# Mutating a nanobody against a Deinococcus acyl-CoA thioesterase

The target was an acyl-CoA thioesterase from Deinococcus.

Target sequence: MSRTLVVPPPAHPSAADGTTSCAPAATAEQLRLRRFSLRLTVQSAELDELGHVNNVVYLGWIEQVARAHAESVGAGFAEMSATGVVAVVRKHSLHYHRSALLGDEVEIQTQIETGGGLRAVRQNRIVNATTGELLVDGETEWVWINPQTGRPKRPPQELLSRFGY

Starting nanobody, numbered sequentially: EVQLVESGGGLVQPGGSLTLSCAASGFIFTDYVMAWYRQAPGKKRELVAGINIEGKTKYMDSVKGRFTISRDNAKNSVYLQMNSLRAEDTAVYYCAAVDLWDKDLTYWGQGTLVTVSS

Structure prediction before any mutation:
Amino acid sequence: MSRTLVVPPPAHPSAADGTTSCAPAATAEQLRLRRFSLRLTVQSAELDELGHVNNVVYLGWIEQVARAHAESVGAGFAEMSATGVVAVVRKHSLHYHRSALLGDEVEIQTQIETGGGLRAVRQNRIVNATTGELLVDGETEWVWINPQTGRPKRPPQELLSRFGY
Amino acid sequence: EVQLVESGGGLVQPGGSLTLSCAASGFIFTDYVMAWYRQAPGKKRELVAGINIEGKTKYMDSVKGRFTISRDNAKNSVYLQMNSLRAEDTAVYYCAAVDLWDKDLTYWGQGTLVTVSS
Repeated sequence: MSRTLVVPPPAHPSAADGTTSCAPAATAEQLRLRRFSLRLTVQSAELDELGHVNNVVYLGWIEQVARAHAESVGAGFAEMSATGVVAVVRKHSLHYHRSALLGDEVEIQTQIETGGGLRAVRQNRIVNATTGELLVDGETEWVWINPQTGRPKRPPQELLSRFGY
Repeated sequence: EVQLVESGGGLVQPGGSLTLSCAASGFIFTDYVMAWYRQAPGKKRELVAGINIEGKTKYMDSVKGRFTISRDNAKNSVYLQMNSLRAEDTAVYYCAAVDLWDKDLTYWGQGTLVTVSS
């Protein structure tokens, strides 16, 4: 059987009603390119003195999955820089629901929710890969910039298409 | 149509054993984490045990060493062996097929009642 499939979240049930914009629906291929995940096992160095994963560690995993996603589609830092743009984080937002513990297997999931412009928003989730329980969710706002000037710069369309835009 | 059908619940004395079964149909069983939840009267539904496609398991603390979750991917079935039952294990037990990406795609059975009473 082929690798499948995490079914993506419903893309925008509210956006499909067209009240604020009428964006075309993404194809299944585009949705696949917009999402990525990593599996990790919680290690002792990641724990606080209560035996819970330190809250800062979850943010590190979220940055790690974003970087790995970009590399998986051939759009890592070197490839971005060659086109004259890089993506930098403008804002993280996280909600903590349940702690991860030593030896837990977690899946760090990211999906680009908005892209194709000067900004990209990733929706991130960290789940227990054994039970499906949600541990952390949140979003990351990225801005494309010219690395030489620091000013916003739209990436070339070819680069956006590697992320399914 | 997706179905999860639990069986094996009943009345048992403290210290007794039961095996719960859940037969699944209507979806690709091996794409899902399988879990047992329970809900006692007046309490929130709580995770009892989970098992992923590779067979790795996780249990709530109060059932570790007493309960064993297992799955048979060829029969599309998941089981919960419950030993050394206690009064506090009395609850309706639910089988769940959990989607790791979209919790709204989690499927639930209708539940089977376990009563631990002398």

All structures and binding changes were predicted by a computational model, not measured.

## Mutant 1: Y32F and T57A

In the nanobody, Tyr32 of CDR1 had no steady target contact, and Thr57 of CDR2 grazed the target's Thr130. Grafting Y32F and T57A onto the starting design left its predicted grip about the same, and neither was kept. Phe32 remained out of contact and Ala57 still grazed Thr130, suggesting that the lost hydroxyls contributed little.

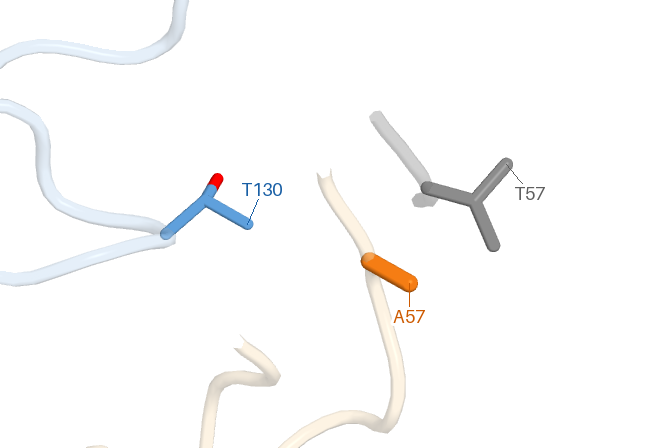
T57A beside target Thr130, with the old side chain gray, the new one orange and the target blue. Dashes in these pictures mark polar contacts in a single prediction; only those that persist from model to model count as bonds in the text.

## Mutant 2: I28T, D102Y and K103P

Ile28 in CDR1 and Lys103 in CDR3 lacked steady contacts, while Asp102 brushed target Arg125. With I28T, D102Y and K103P introduced, the predicted verdict was improvement, and this mutant became the current lead.

Tyr102 hydrogen-bonded to the target's Arg35 and Pro10 backbone and lay against His12. Pro103 rested on Arg125, and the nanobody's Trp101 gained contact with target Pro9. Tyrosine's reach or proline's rigidity may have helped, but the mutations were not separated here.

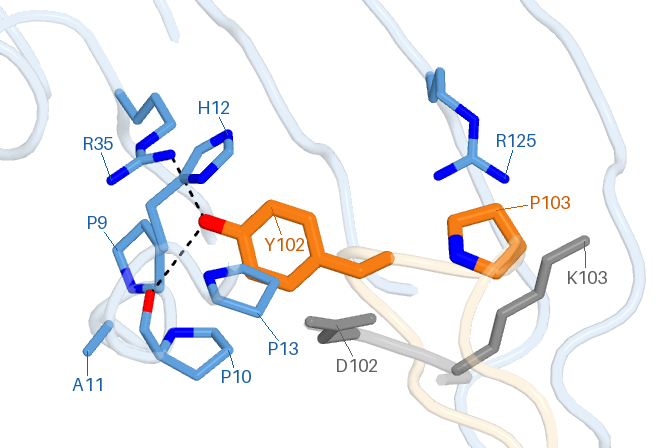
D102Y and K103P near target Pro10, His12, Arg35 and Arg125.

## Mutant 3: I51Q, K56N and W101F

In CDR2, Ile51 shared a backbone hydrogen bond with target Thr130, and Lys56 bonded to the backbone of Gly103. Trp101 in CDR3 covered target Pro9, Pro10, Arg35, Phe36, Ser37 and Gln109. Together, I51Q, K56N and W101F seemed to hurt modelled binding badly and were dropped.

Both hydrogen bonds disappeared, and Phe101 met only Pro9 and Glu107. New contacts from the nanobody's Asn52 to target Ala129 and Thr130 apparently could not compensate.

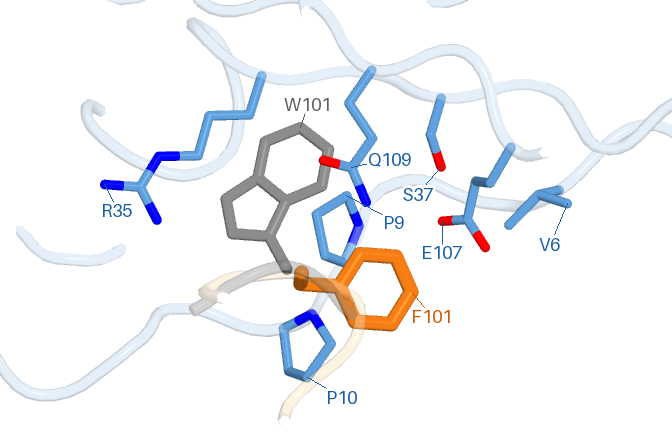
W101F among target Pro9, Pro10, Arg35, Ser37, Glu107 and Gln109.

## Mutant 4: N52H, L100F and L105M

Asn52 in CDR2 hydrogen-bonded to target Glu105. In CDR3, Leu100 bonded through its backbone to target Gln109 and Arg125 and nestled against Val127 and Ala129, while Leu105 touched Pro13. Under N52H, L100F and L105M, predicted affinity fell sharply, so the current lead stood.

The mutant could not be placed reliably on the target. Crowding by the larger Phe100 was one possible cause.

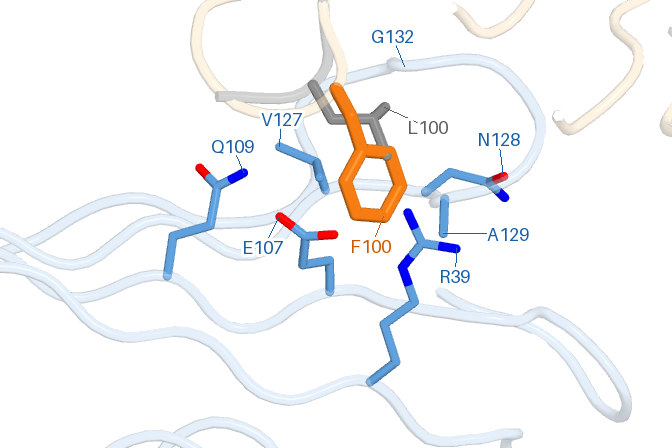
L100F, overlaid on the current lead's pose, near target Gln109, Val127 and Ala129.

## Mutant 5: N52H, T57S and K58H

Alongside Asn52 and Thr57 in CDR2, Lys58 formed a salt bridge with target Asp104 and lay across Thr130 and Thr131. Predicted binding after N52H, T57S and K58H was far weaker, and the set was discarded.

No dependable pose emerged. Histidine, shorter and mostly neutral, would probably sacrifice the salt bridge, although N52H, shared with the previous mutant, was also suspect.

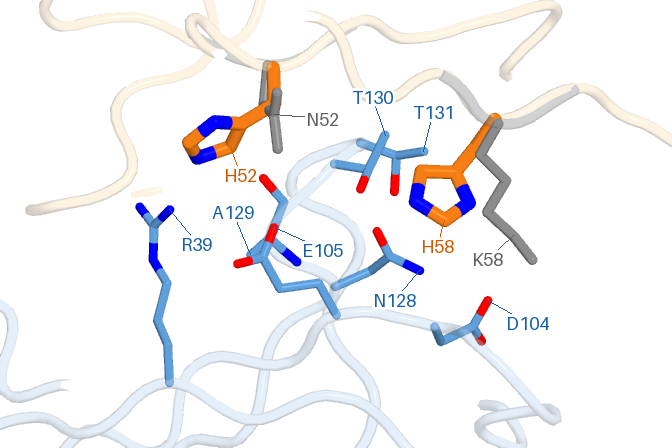
K58H and N52H, overlaid on the current lead's pose, near target Asp104, Glu105 and Thr130.

## Mutant 6: V98I and Y102D

Val98 in CDR3 sat against target Gly132, while Tyr102 engaged Pro10, His12 and Arg35. Adding V98I and Y102D to the current lead left its computed grip essentially unchanged, and neither was adopted.

Ile98 skimmed target Thr131 and Gly132, and Asp102 scarcely reached Ser14. The contacts did not explain why losing tyrosine cost so little.

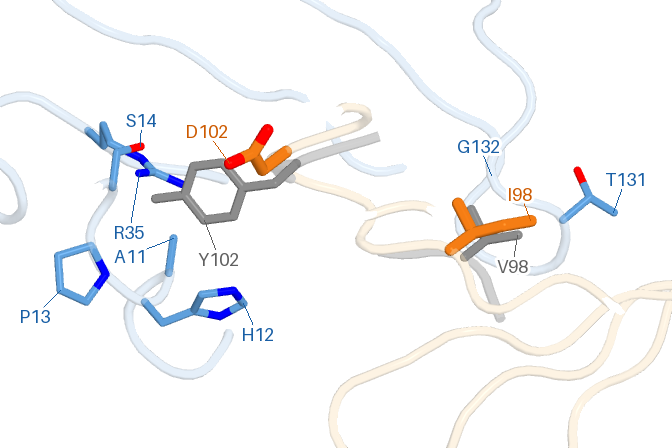
Y102D and V98I with target His12, Ser14, Arg35, Thr131 and Gly132.

## Mutant 7: V98I

V98I alone added one carbon to the side chain facing target Gly132. The predicted verdict was no appreciable change, so Val98 stayed.

Ile98 again made only glancing contacts. Comparison with mutant 6 implied that Y102D was also nearly neutral in this background, so tyrosine could not simply be credited with mutant 2's gain.

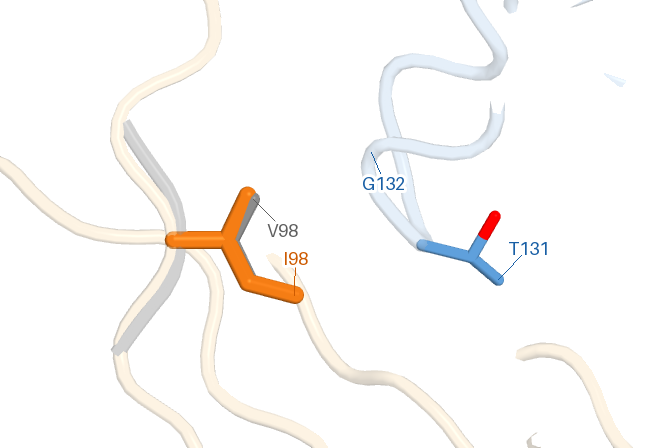
V98I beside target Thr131 and Gly132.

## Mutant 8: V33H, W101V and L105V

Val33 in CDR1 rested on target Thr130 and Thr131, Trp101 covered its broad patch, and Leu105 met Pro13. In the model, V33H, W101V and L105V appeared to damage binding severely and were set aside.

No trustworthy structure was available to show why. The smaller valines may have left gaps, or His33 may have crowded the threonines.

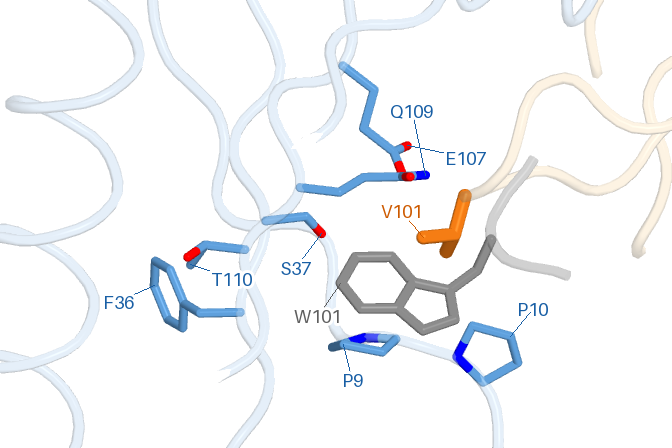
W101V, overlaid on the current lead's pose, near target Pro9, Pro10, Phe36 and Gln109.

## Mutant 9: I53A and D99L

Ile53 in CDR2 had no lasting contact, and Asp99 in CDR3 only grazed target Pro10. Under I53A and D99L, predicted affinity went up, making this the current lead.

Ala53 remained out of contact, but Leu99 settled against target Pro13. The nanobody's Trp101 gained a hydrogen bond to Ser37 and contact with Gln111. A nonpolar side chain plausibly suited the proline rings better than a carboxylate, though I53A may also have contributed.

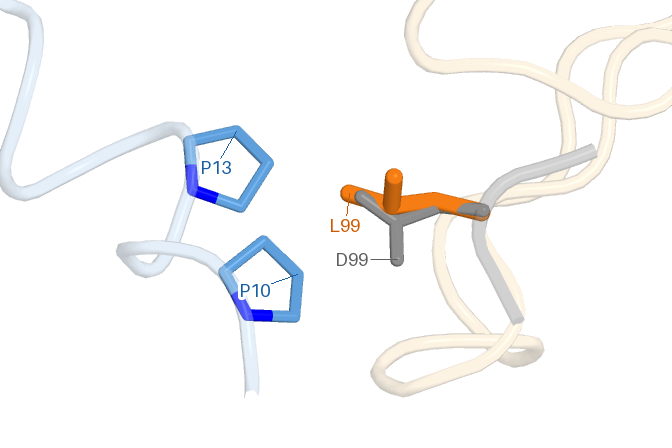
D99L beside target Pro10 and Pro13.

## Mutant 10: Y102H

Tyr102 now lay along the target's loop from Pro10 to Pro13, retaining its hydrogen bonds to Pro10 and Arg35. Computed binding after Y102H was weaker, so tyrosine stayed.

His102 merely brushed target Arg125. Its neighbors shifted too: Leu99 lost Pro13, Trp101 lost Pro10, and a backbone bond to Arg125 passed from Leu100 to Trp101. In this background, the longer phenol side chain probably helped seat the whole loop.

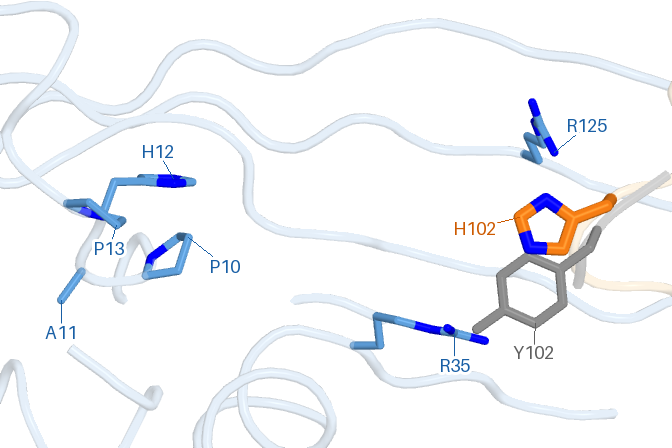
Y102H near target Pro10 to Pro13, Arg35 and Arg125.

## Mutant 11: L99Y and Y102D

Leu99 touched target Pro13, on the loop that Tyr102 also covered. Grafting L99Y and Y102D onto the current lead loosened its predicted grip, and both were rejected.

Tyr99 spread over Pro10, His12 and Pro13, but Asp102 only grazed Arg125, and Trp101 lost its Ser37 hydrogen bond and Gln111 contact. Tyrosine at 99 apparently could not replace tyrosine at 102.

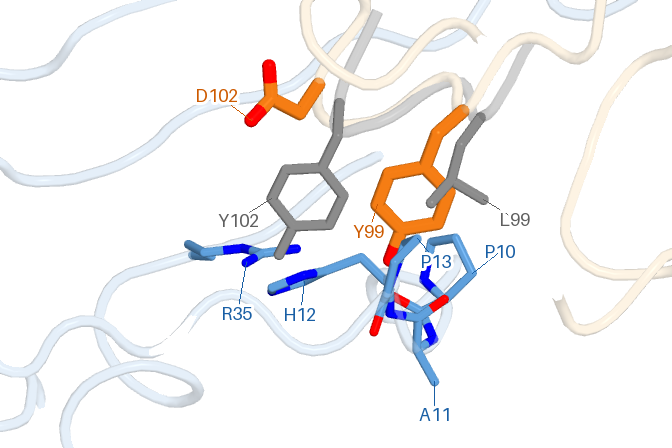
Y102D and L99Y near target Pro10 to Pro13 and Arg35.

## Mutant 12: G50L, W101N and L105Y

Gly50 in CDR2 lightly touched target Thr130 and Thr131, Trp101 spanned the target's proline-rich loop and strands, and Leu105 met Pro13. With G50L, W101N and L105Y introduced, the predicted verdict was severe impairment, and none was retained.

The pose was uncertain. Asparagine probably could not replace tryptophan's broad surface, and added bulk at 50 or 105 may have clashed.

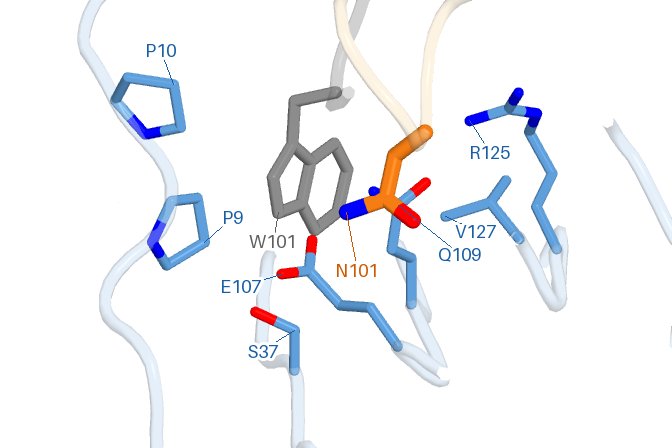
W101N, overlaid on the current lead's pose, near target Pro9, Pro10, Ser37 and Gln109.

## Mutant 13: L100F and Y102H

Leu100 fitted against target Val127 and Ala129, while Tyr102 held the proline-rich loop. L100F with Y102H seemed to hurt modelled binding greatly, and the pair was dropped.

No convincing pose was found. Because Y102H alone had cost less, Phe100 likely added harm, perhaps by forcing a rigid ring into a leucine-sized space.

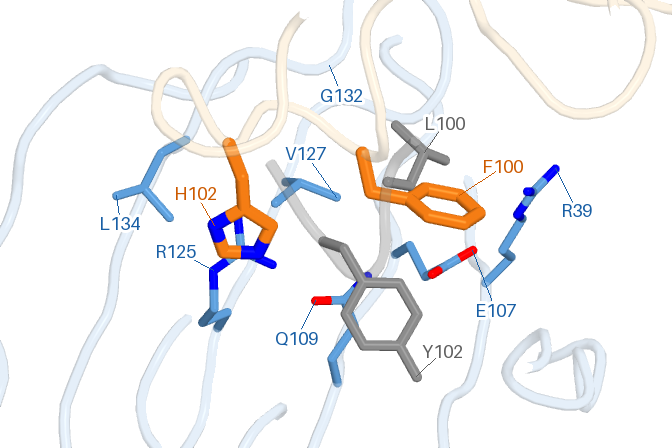
L100F and Y102H, overlaid on the current lead's pose, near target Gln109, Arg125 and Val127.

## Mutant 14: K58Y, W101L and Y102L

Lys58 paired with target Asp104, while Trp101 and Tyr102 both contacted Pro10 and Arg35. Under K58Y, W101L and Y102L, expected affinity dropped steeply, leaving the current lead in place.

Without a reliable pose, blame could not be divided, but removing a charge partner and two hydrogen-bonding rings was a plausible explanation.

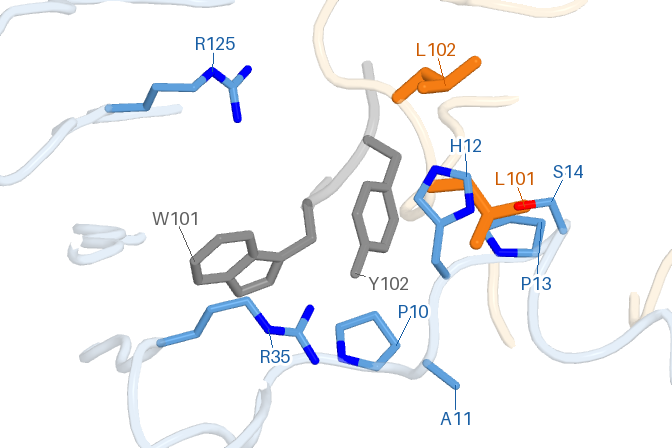
W101L and Y102L, overlaid on the current lead's pose, near target Pro10, His12, Arg35 and Arg125.

## Mutant 15: V98I

With Ala53 and Leu99 present, the nanobody's Val98 only skimmed target Thr131 and Gly132. Predicted binding after V98I was stronger, and the mutation was kept.

Ile98 touched the same residues just as lightly, so the contacts did not explain the gain. Its earlier neutrality suggested that the effect depended on the surrounding sequence.

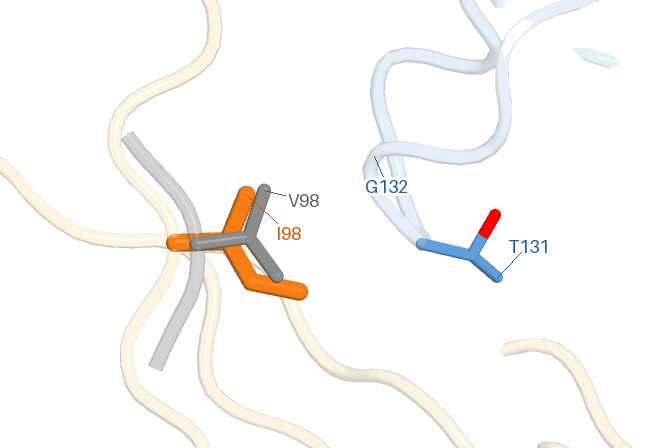
V98I next to target Thr131 and Gly132.

## What the predictions favored

The best design carried I28T, I53A, V98I, D99L, D102Y and K103P, and was predicted to bind far better than the start, with a confidently modelled interface.

Final sequence: EVQLVESGGGLVQPGGSLTLSCAASGFTFTDYVMAWYRQAPGKKRELVAGINAEGKTKYMDSVKGRFTISRDNAKNSVYLQMNSLRAEDTAVYYCAAILLWYPDLTYWGQGTLVTVSS

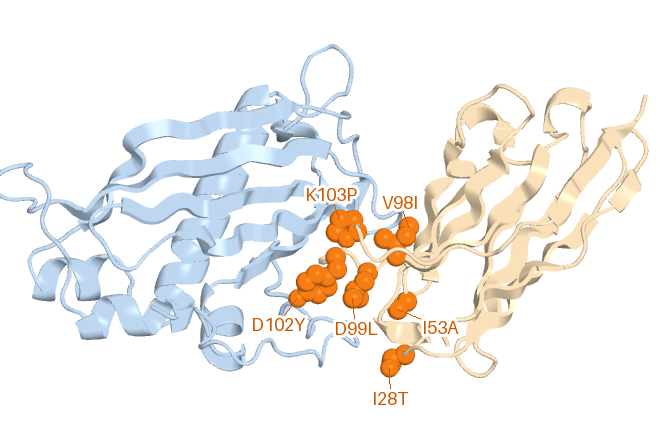
The final complex, with the target pale blue, the nanobody pale orange and the mutated side chains as orange spheres.

The predictions favored a largely nonpolar CDR3. Leu99, Tyr102 and Leu105 lined the target's proline-rich loop, Leu100 fitted against Val127 and Ala129, and Pro103 rested on Arg125. Trp101 supplied a large, hydrogen-bonding ring between loop and strands, and isoleucine was preferred at 98 only in the final background.

Elsewhere, the favored nanobody kept polar Asn52 and positive Lys56 and Lys58 facing the target's acidic Gly103 to Glu105 stretch. Nonpolar Val33 and framework Leu47 lay against target Thr131, and the Ile51 backbone bonded to Thr130.

The predictions argued against histidine at 102 and probably phenylalanine at 100. Every mutant that shrank Trp101 or replaced Asn52, Lys58 or Leu105 also fared far worse, although none of those changes was tested alone.